Side-chain swaps in a nanobody against a rhodanese-related sulfurtransferase

An arginine on a helix, just past a glycine-rich loop, marked the binding site on the target, a rhodanese-related sulfurtransferase from Bacteroidota. All structures and binding effects here came from computation and should be read as plausible estimates, since nothing was measured.

Target sequence: MKEIDSSSNECIQVEVVKQALQQNEKIQIIDVRSKEEFVNNHIPEAINITLAEIENQIHQIKKDCKIITACGKGGGRSMDGAKLLKERGYNANWLCGGTNEWLNLK

Starting nanobody: QWQLVESGGGLVQAGGSLRLSCTASGFDVSDVETGWYRQTAGNEREWVAVIDDDGNTEYADSVKGRFTISRDNAKNTVYLQMNSLKPEDTAVYYCAAFNDDGPRGERYWGQGTPVTVSS

Folding the sequences together gives this model.
């Protein structure tokens, strides 16, 4: 039986986040991929907290910021990270296209 | 249409092993992120493991070193090898694949396969 998880939890476009950063909005970008993936490439402004570590490291995540979770292509782990953070009272959304789109990678 | 079918669940004693399978149709598992989740009664689905289109894998802390996600592109199937099973691993296990077309992203789920680990 097929179930589609396409609720109102929409992603935020890369250009929207870049413009918000340029306007000095309070944004915290969290790369939820493994440390190995993060070291290989990442959004320069991002900090690395893997999906598995979010609960243990939640004190590093600022409640007065818009939280943007990012993985490689968007969705998957980043959607799960944003959902977890929303459940914990954070203003969180995941990044459309992820790290690859931010860095213009394929 | 995208479909996912899980199999391989059952009853196993603590310390035992099971291998779950997730066979996809309508898309190639090598083109998308696919993951395993699990759910106990009254709780939300919990992420367990993921394999992305490049073959990178990651695991929840509770299963690291015991579970291995892999895939067989020729059979269009993703596997979860579960070793050293504990009673707390008892859950319904779901396979999911992420469709990244467009800005909303859609995640497709299988029907689930129950796993019971007895002490």

Numbering ran sequentially along each chain, without an antibody scheme. Target Arg77 met the binder's Glu33 in CDR1 and Val50 and Asp52 in CDR2. From the binder's framework, Tyr37 hydrogen-bonded to target Asp80 and Trp47 lay against target Leu51 and Ala52, while CDR3 reached the glycine-rich loop and the target's N-terminal stretch. Every swap was made in the binder, and each mutant was compared with the template, the best design up to that point.

1. Swapping Arg104 to Lys in CDR3 left predicted affinity about the same. Lysine still touched target Glu10 but lacked arginine's salt bridge to it, suggesting that the bridge contributed little. The starting design remained the template.

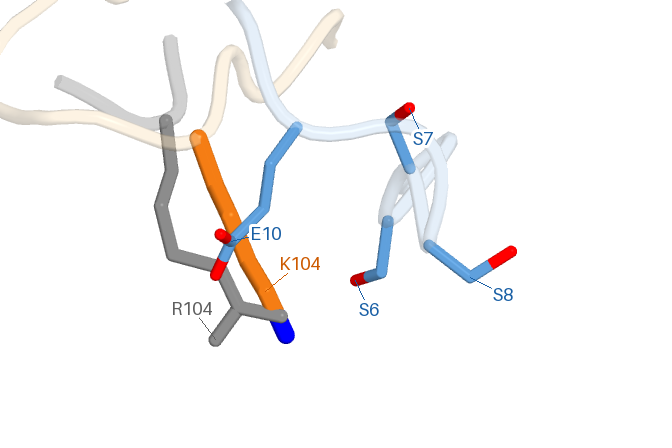
Arg104 to Lys near target Ser8 and Glu10, with the old side chain gray, the new one orange and target residues blue. In every panel, a dashed line is a polar contact in that particular model; only those that persist from model to model count as bonds in the text.

2. Arg104 to Ser also made little difference to predicted affinity. The short serine had no lasting contact with the target, so even touching Glu10 appeared dispensable. The swap was not kept.

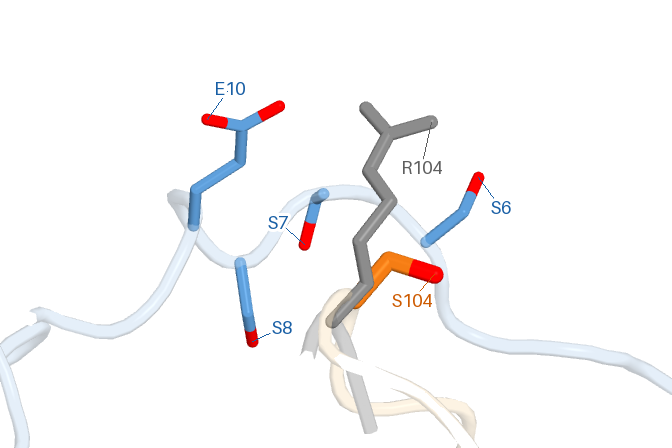
Arg104 to Ser near target Ser6, Ser7, Ser8 and Glu10.

3. With Glu33 to Asp and Phe98 to Trp, predicted affinity decreased. Glu33 had hydrogen-bonded to the backbone of target Arg77, and Phe98 in CDR3 had covered target Gly74, Gly75, Met79 and Trp94. A shorter acid or a bulkier ring might have fitted poorly, but the mutant could not be placed reliably.

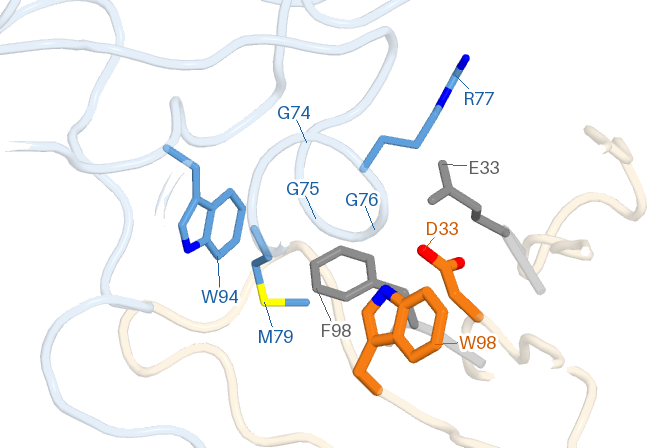
Glu33 to Asp and Phe98 to Trp beside target Gly75, Arg77, Met79 and Trp94.

4. Pairing Arg104 to Lys with Arg107 to Gly decreased predicted affinity. Arg107, also in CDR3, had formed a salt bridge with target Asp80, touched Met79 and shared a backbone hydrogen bond with Asp5. The new binding geometry was uncertain. Since Lys104 alone was tolerated, suspicion fell on the flexible glycine.

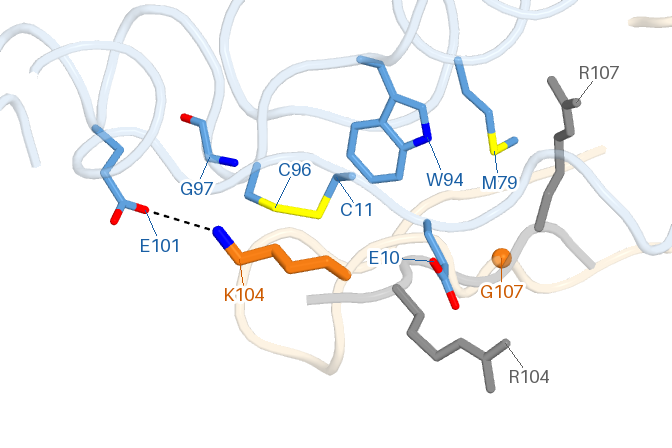
Arg104 to Lys and Arg107 to Gly with target Glu10, Met79 and Trp94.

5. Glu58 to Met together with Pro103 to Asn increased predicted affinity, and this mutant became the template. In CDR2, Glu58 had touched target Ser34 while sitting near the like-charged Glu37. Methionine removed that repulsion and nestled against target Arg33, Ser34, Thr50, Leu51 and Arg77. CDR3 position 103 only grazed the target before and after, and binder Arg104 lost its salt bridge. Methionine seemed the likelier cause, although neither swap was tested alone.

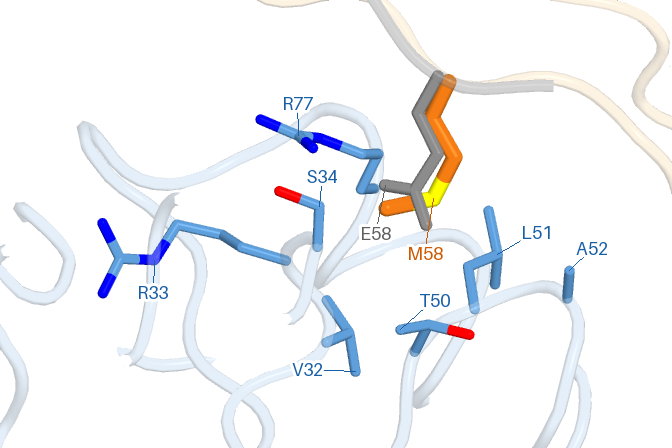
Glu58 to Met among target Arg33, Ser34, Thr50, Leu51 and Arg77.

6. Changing Phe98 to Arg decreased predicted affinity sharply. The ring had rested on target Gly75, Gly76 and Met79, and no dependable complex emerged without it. Exposed glycine backbone and methionine probably suited a flat, nonpolar group better than a charged one.

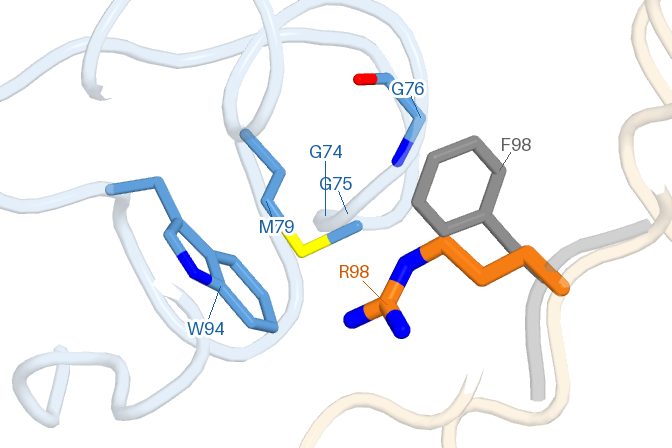
Phe98 to Arg beside target Gly75, Gly76, Met79 and Trp94.

7. For Arg107 to Gln, predicted affinity decreased. Glutamine gave up the salt bridge to target Asp80, instead touching Met79 and making a backbone hydrogen bond with Glu3. Binder Glu44 also lost its salt bridge to target Lys83, so the cost may have been spread across the interface.

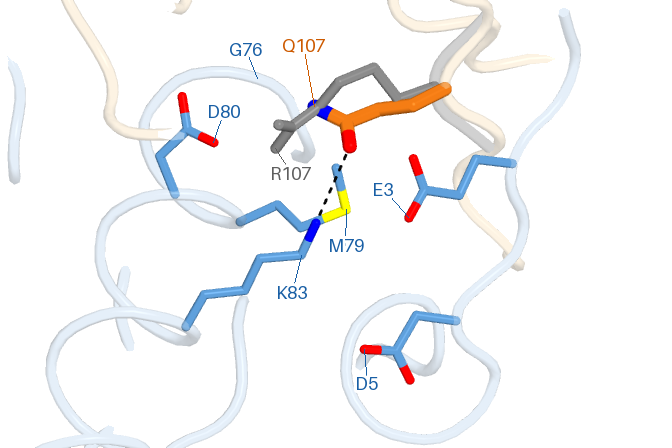
Arg107 to Gln with target Glu3, Met79, Asp80 and Lys83.

8. Glu33 to Trp plus Asn56 to Arg brought a large decrease in predicted affinity. In the template, Glu33 had engaged both the backbone and the charge of target Arg77, while Asn56 in CDR2 hydrogen-bonded to target Glu37. The mutant's position was unresolved, but added bulk and positive charge near Arg77 were plausible liabilities.

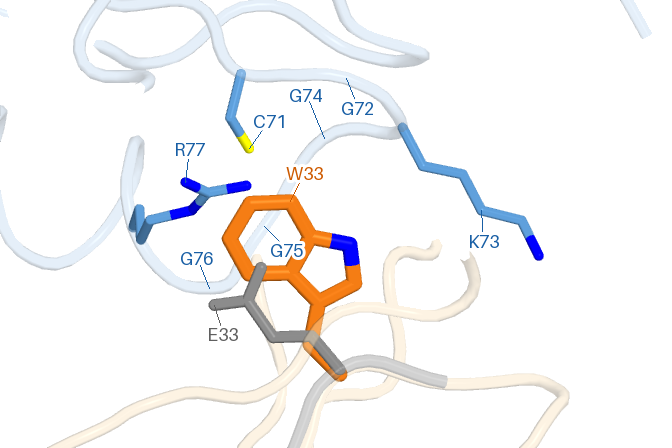
Glu33 to Trp, overlaid on the earlier design's pose, beside target residues Cys71 through Arg77.

9. When Glu33 to Gln was combined with Asp52 to Ser, predicted affinity decreased greatly. Both acids had formed salt bridges with target Arg77, which neutral replacements could not do. No trustworthy arrangement was found, and the two effects could not be separated.

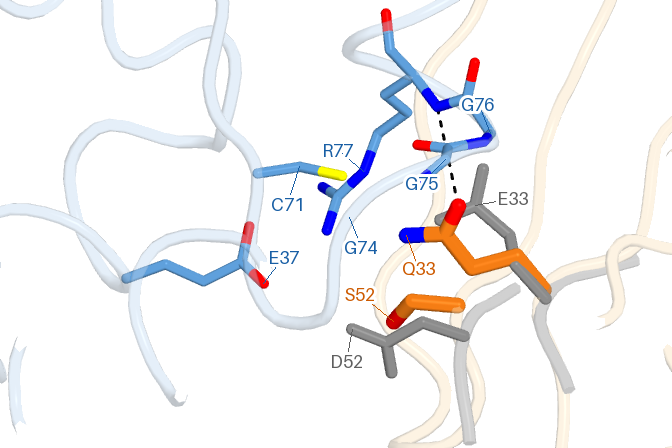
Glu33 to Gln and Asp52 to Ser near target Glu37, Gly76 and Arg77.

10. Glu33 to Asn alone decreased predicted affinity steeply, again leaving the geometry uncertain. Glutamate had lain against target Gly76 while holding Arg77. Asparagine is shorter and uncharged, and alongside the other swaps here it suggested that reach and charge might both matter.

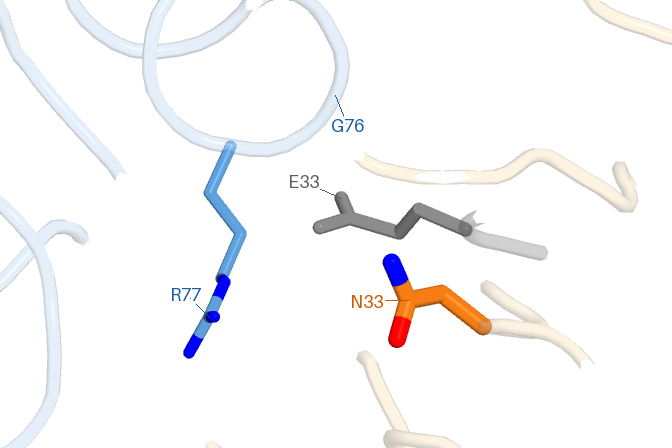
Glu33 to Asn beside target Gly76 and Arg77.

11. The Val50 to Leu mutant showed decreased predicted affinity. Both aliphatic side chains leaned on target Arg77, so the contacts did not explain the loss.

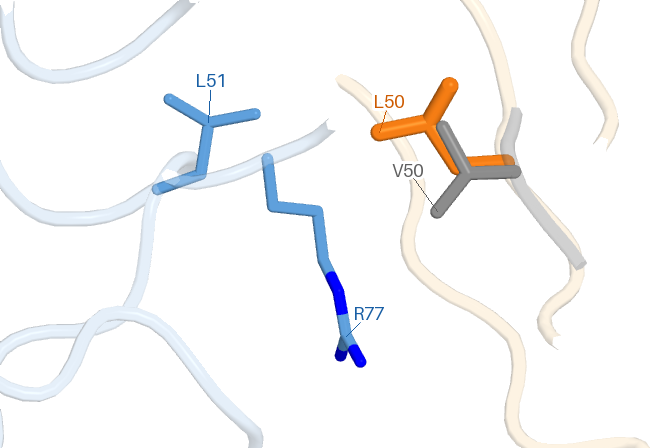
Val50 to Leu near target Leu51 and Arg77.

12. After Arg107 to Asn, predicted affinity was essentially unchanged. Asparagine lost the bridge to target Asp80 and only brushed Met79. Elsewhere in CDR3, Gly102, Asn103 and Arg104 gained contacts with target Gln13, Cys11 and Glu10, respectively, perhaps compensating. The template kept arginine.

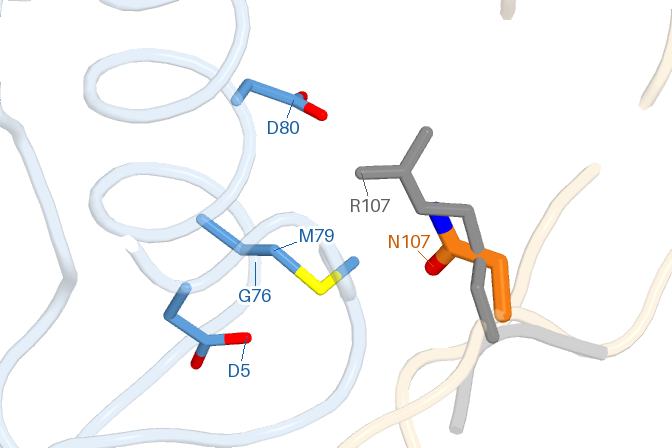
Arg107 to Asn with target Asp5, Met79 and Asp80.

13. Val50 to Phe held predicted affinity roughly level. The ring reached target Leu51 and Gly76 as well as Arg77, but wider contact alone apparently offered no net benefit. Valine stayed in the template.

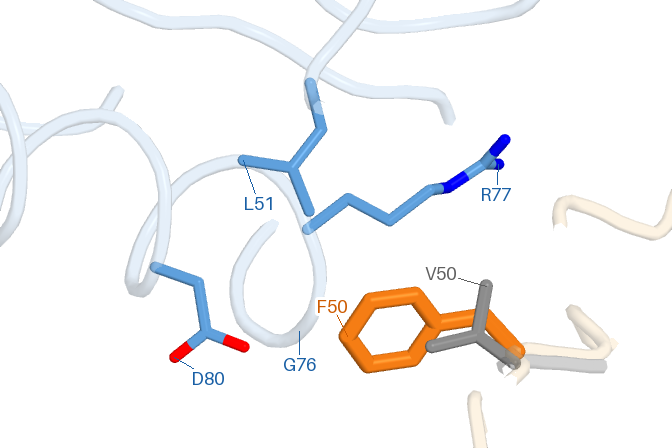
Val50 to Phe among target Leu51, Gly76, Arg77 and Asp80.

14. Asp100 to Trp in CDR3 increased predicted affinity greatly, giving a new template. Aspartate had scarcely reached target Lys73, whereas the broad indole lay against target Cys11, Trp94, Cys96 and Gly97, probably burying a largely nonpolar patch. The backbones of binder Gly102 and Asn103 gained hydrogen bonds to target Gln13 and Cys11, and binder Arg104 touched target Glu10. Binder Glu33 lost its salt bridge to target Arg77 but kept the hydrogen bond.

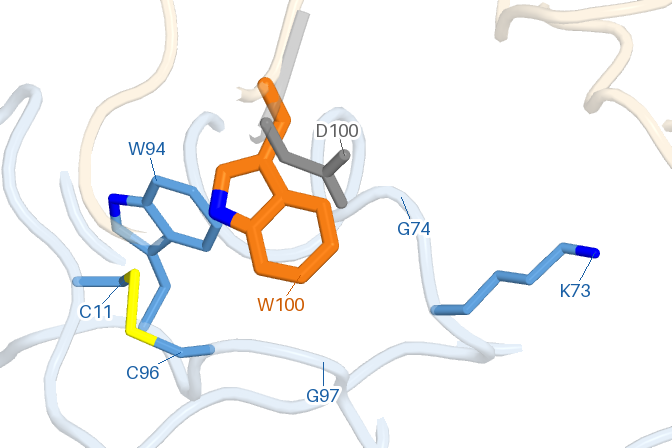
Asp100 to Trp with target Cys11, Lys73, Trp94, Cys96 and Gly97.

15. Asn56 to Thr caused a large decrease in predicted affinity. Threonine still touched target Glu37 but no longer hydrogen-bonded to it. Its hydroxyl sits closer to the backbone than asparagine's amide and may have fallen short of the carboxylate.

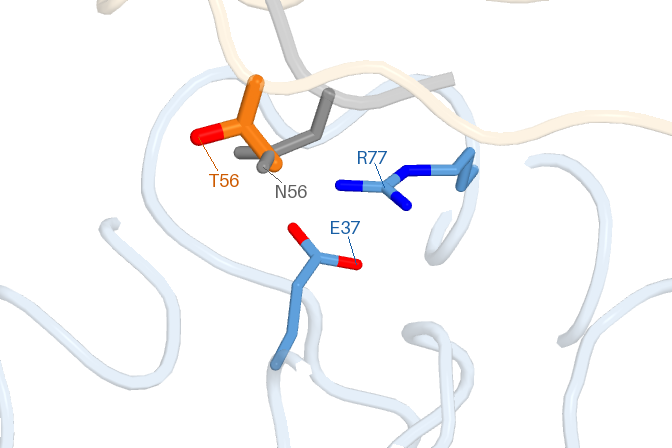
Asn56 to Thr near target Glu37 and Arg77.

16. With Gly102 to Ile, predicted affinity decreased. The backbone hydrogen bond to target Gln13 vanished, and isoleucine found no stable partner. Neighboring binder residues lost their contacts with target Cys11 and Glu10, suggesting that glycine allowed a CDR3 shape that a branched residue disfavored.

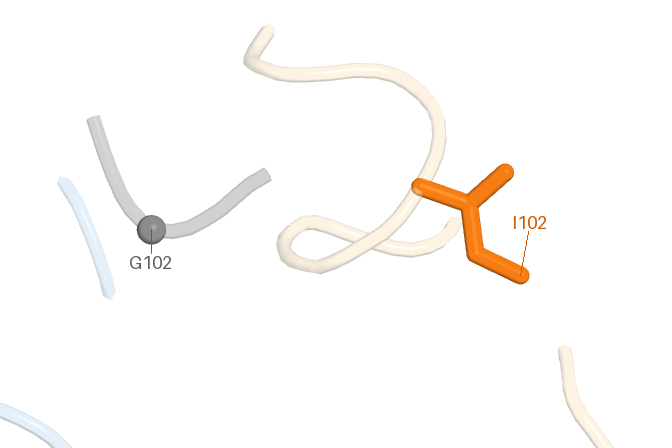
Gly102 to Ile, with the old binder overlaid on the new pose and no target residue near enough to draw.

17. Swapping Val50 to Tyr increased predicted affinity, and the mutant became the template. Where valine had touched only target Arg77, tyrosine also reached Leu51 and Gly76 and hydrogen-bonded to Asp80. Phenylalanine's neutral result pointed to the hydroxyl, although it came from an earlier template. Binder Glu33 also regained its salt bridge, and binder Asp31 and Trp100 gained hydrogen bonds to target Lys73, while Phe98 and Trp100 shed some nonpolar contact.

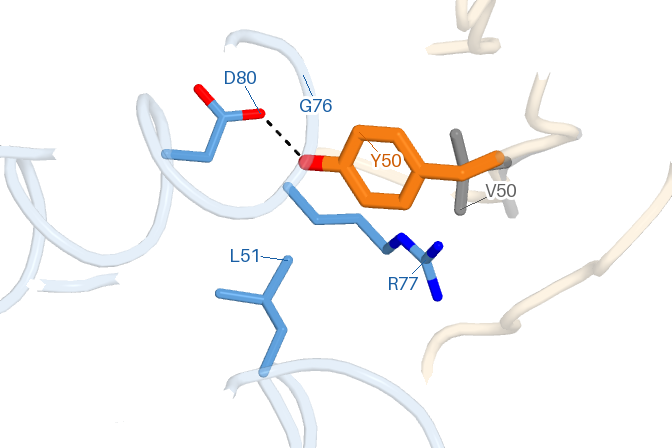
Val50 to Tyr among target Leu51, Gly76, Arg77 and Asp80.

18. Arg107 to His decreased predicted affinity. In this template, arginine had formed salt bridges with target Glu3 and Asp80, plus a backbone hydrogen bond with Glu3. Histidine made only a hydrogen bond to Asp80, probably because it is shorter and mostly neutral. The hydrogen bonds from binder Asp31 and Trp100 to target Lys73 disappeared too.

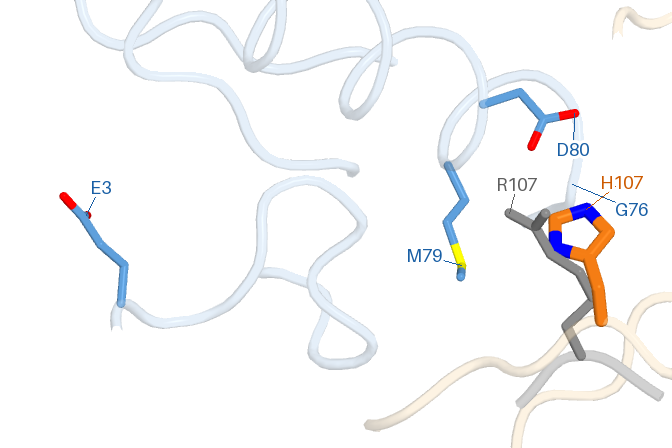
Arg107 to His with target Glu3, Met79 and Asp80.

The best design overall was mutant 17, carrying Val50 to Tyr, Glu58 to Met, Asp100 to Trp and Pro103 to Asn. Its predicted affinity was far above that of the start, and its interface was modelled with confidence.

Final nanobody: QWQLVESGGGLVQAGGSLRLSCTASGFDVSDVETGWYRQTAGNEREWVAYIDDDGNTMYADSVKGRFTISRDNAKNTVYLQMNSLKPEDTAVYYCAAFNWDGNRGERYWGQGTPVTVSS

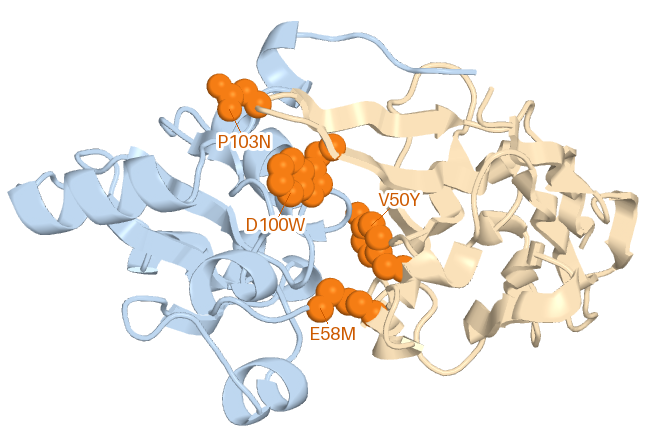
The whole final complex, with the target pale blue, the binder pale orange and side chains that differ from the start as orange spheres.

The predictions favored a binder that surrounded target Arg77, with glutamate at position 33, a tyrosine at 50 that also reached target Asp80, and probably an uncharged, flexible methionine at 58. Binder Asp52 paired with the same arginine but was never varied alone. Position 56 appeared to need a hydrogen-bond donor, such as asparagine, able to reach target Glu37. In CDR3, the preferred residues were phenylalanine at 98 over the target's glycine-rich loop, tryptophan at 100 against target Trp94 and Cys96, and glycine at 102.

Position 104 tolerated both swaps tried, while at 107 only asparagine matched arginine. The changes to avoid, by these predictions, were replacing Glu33, putting leucine at 50 or threonine at 56, bringing positive charge to 98, and adding a branched side chain at 102.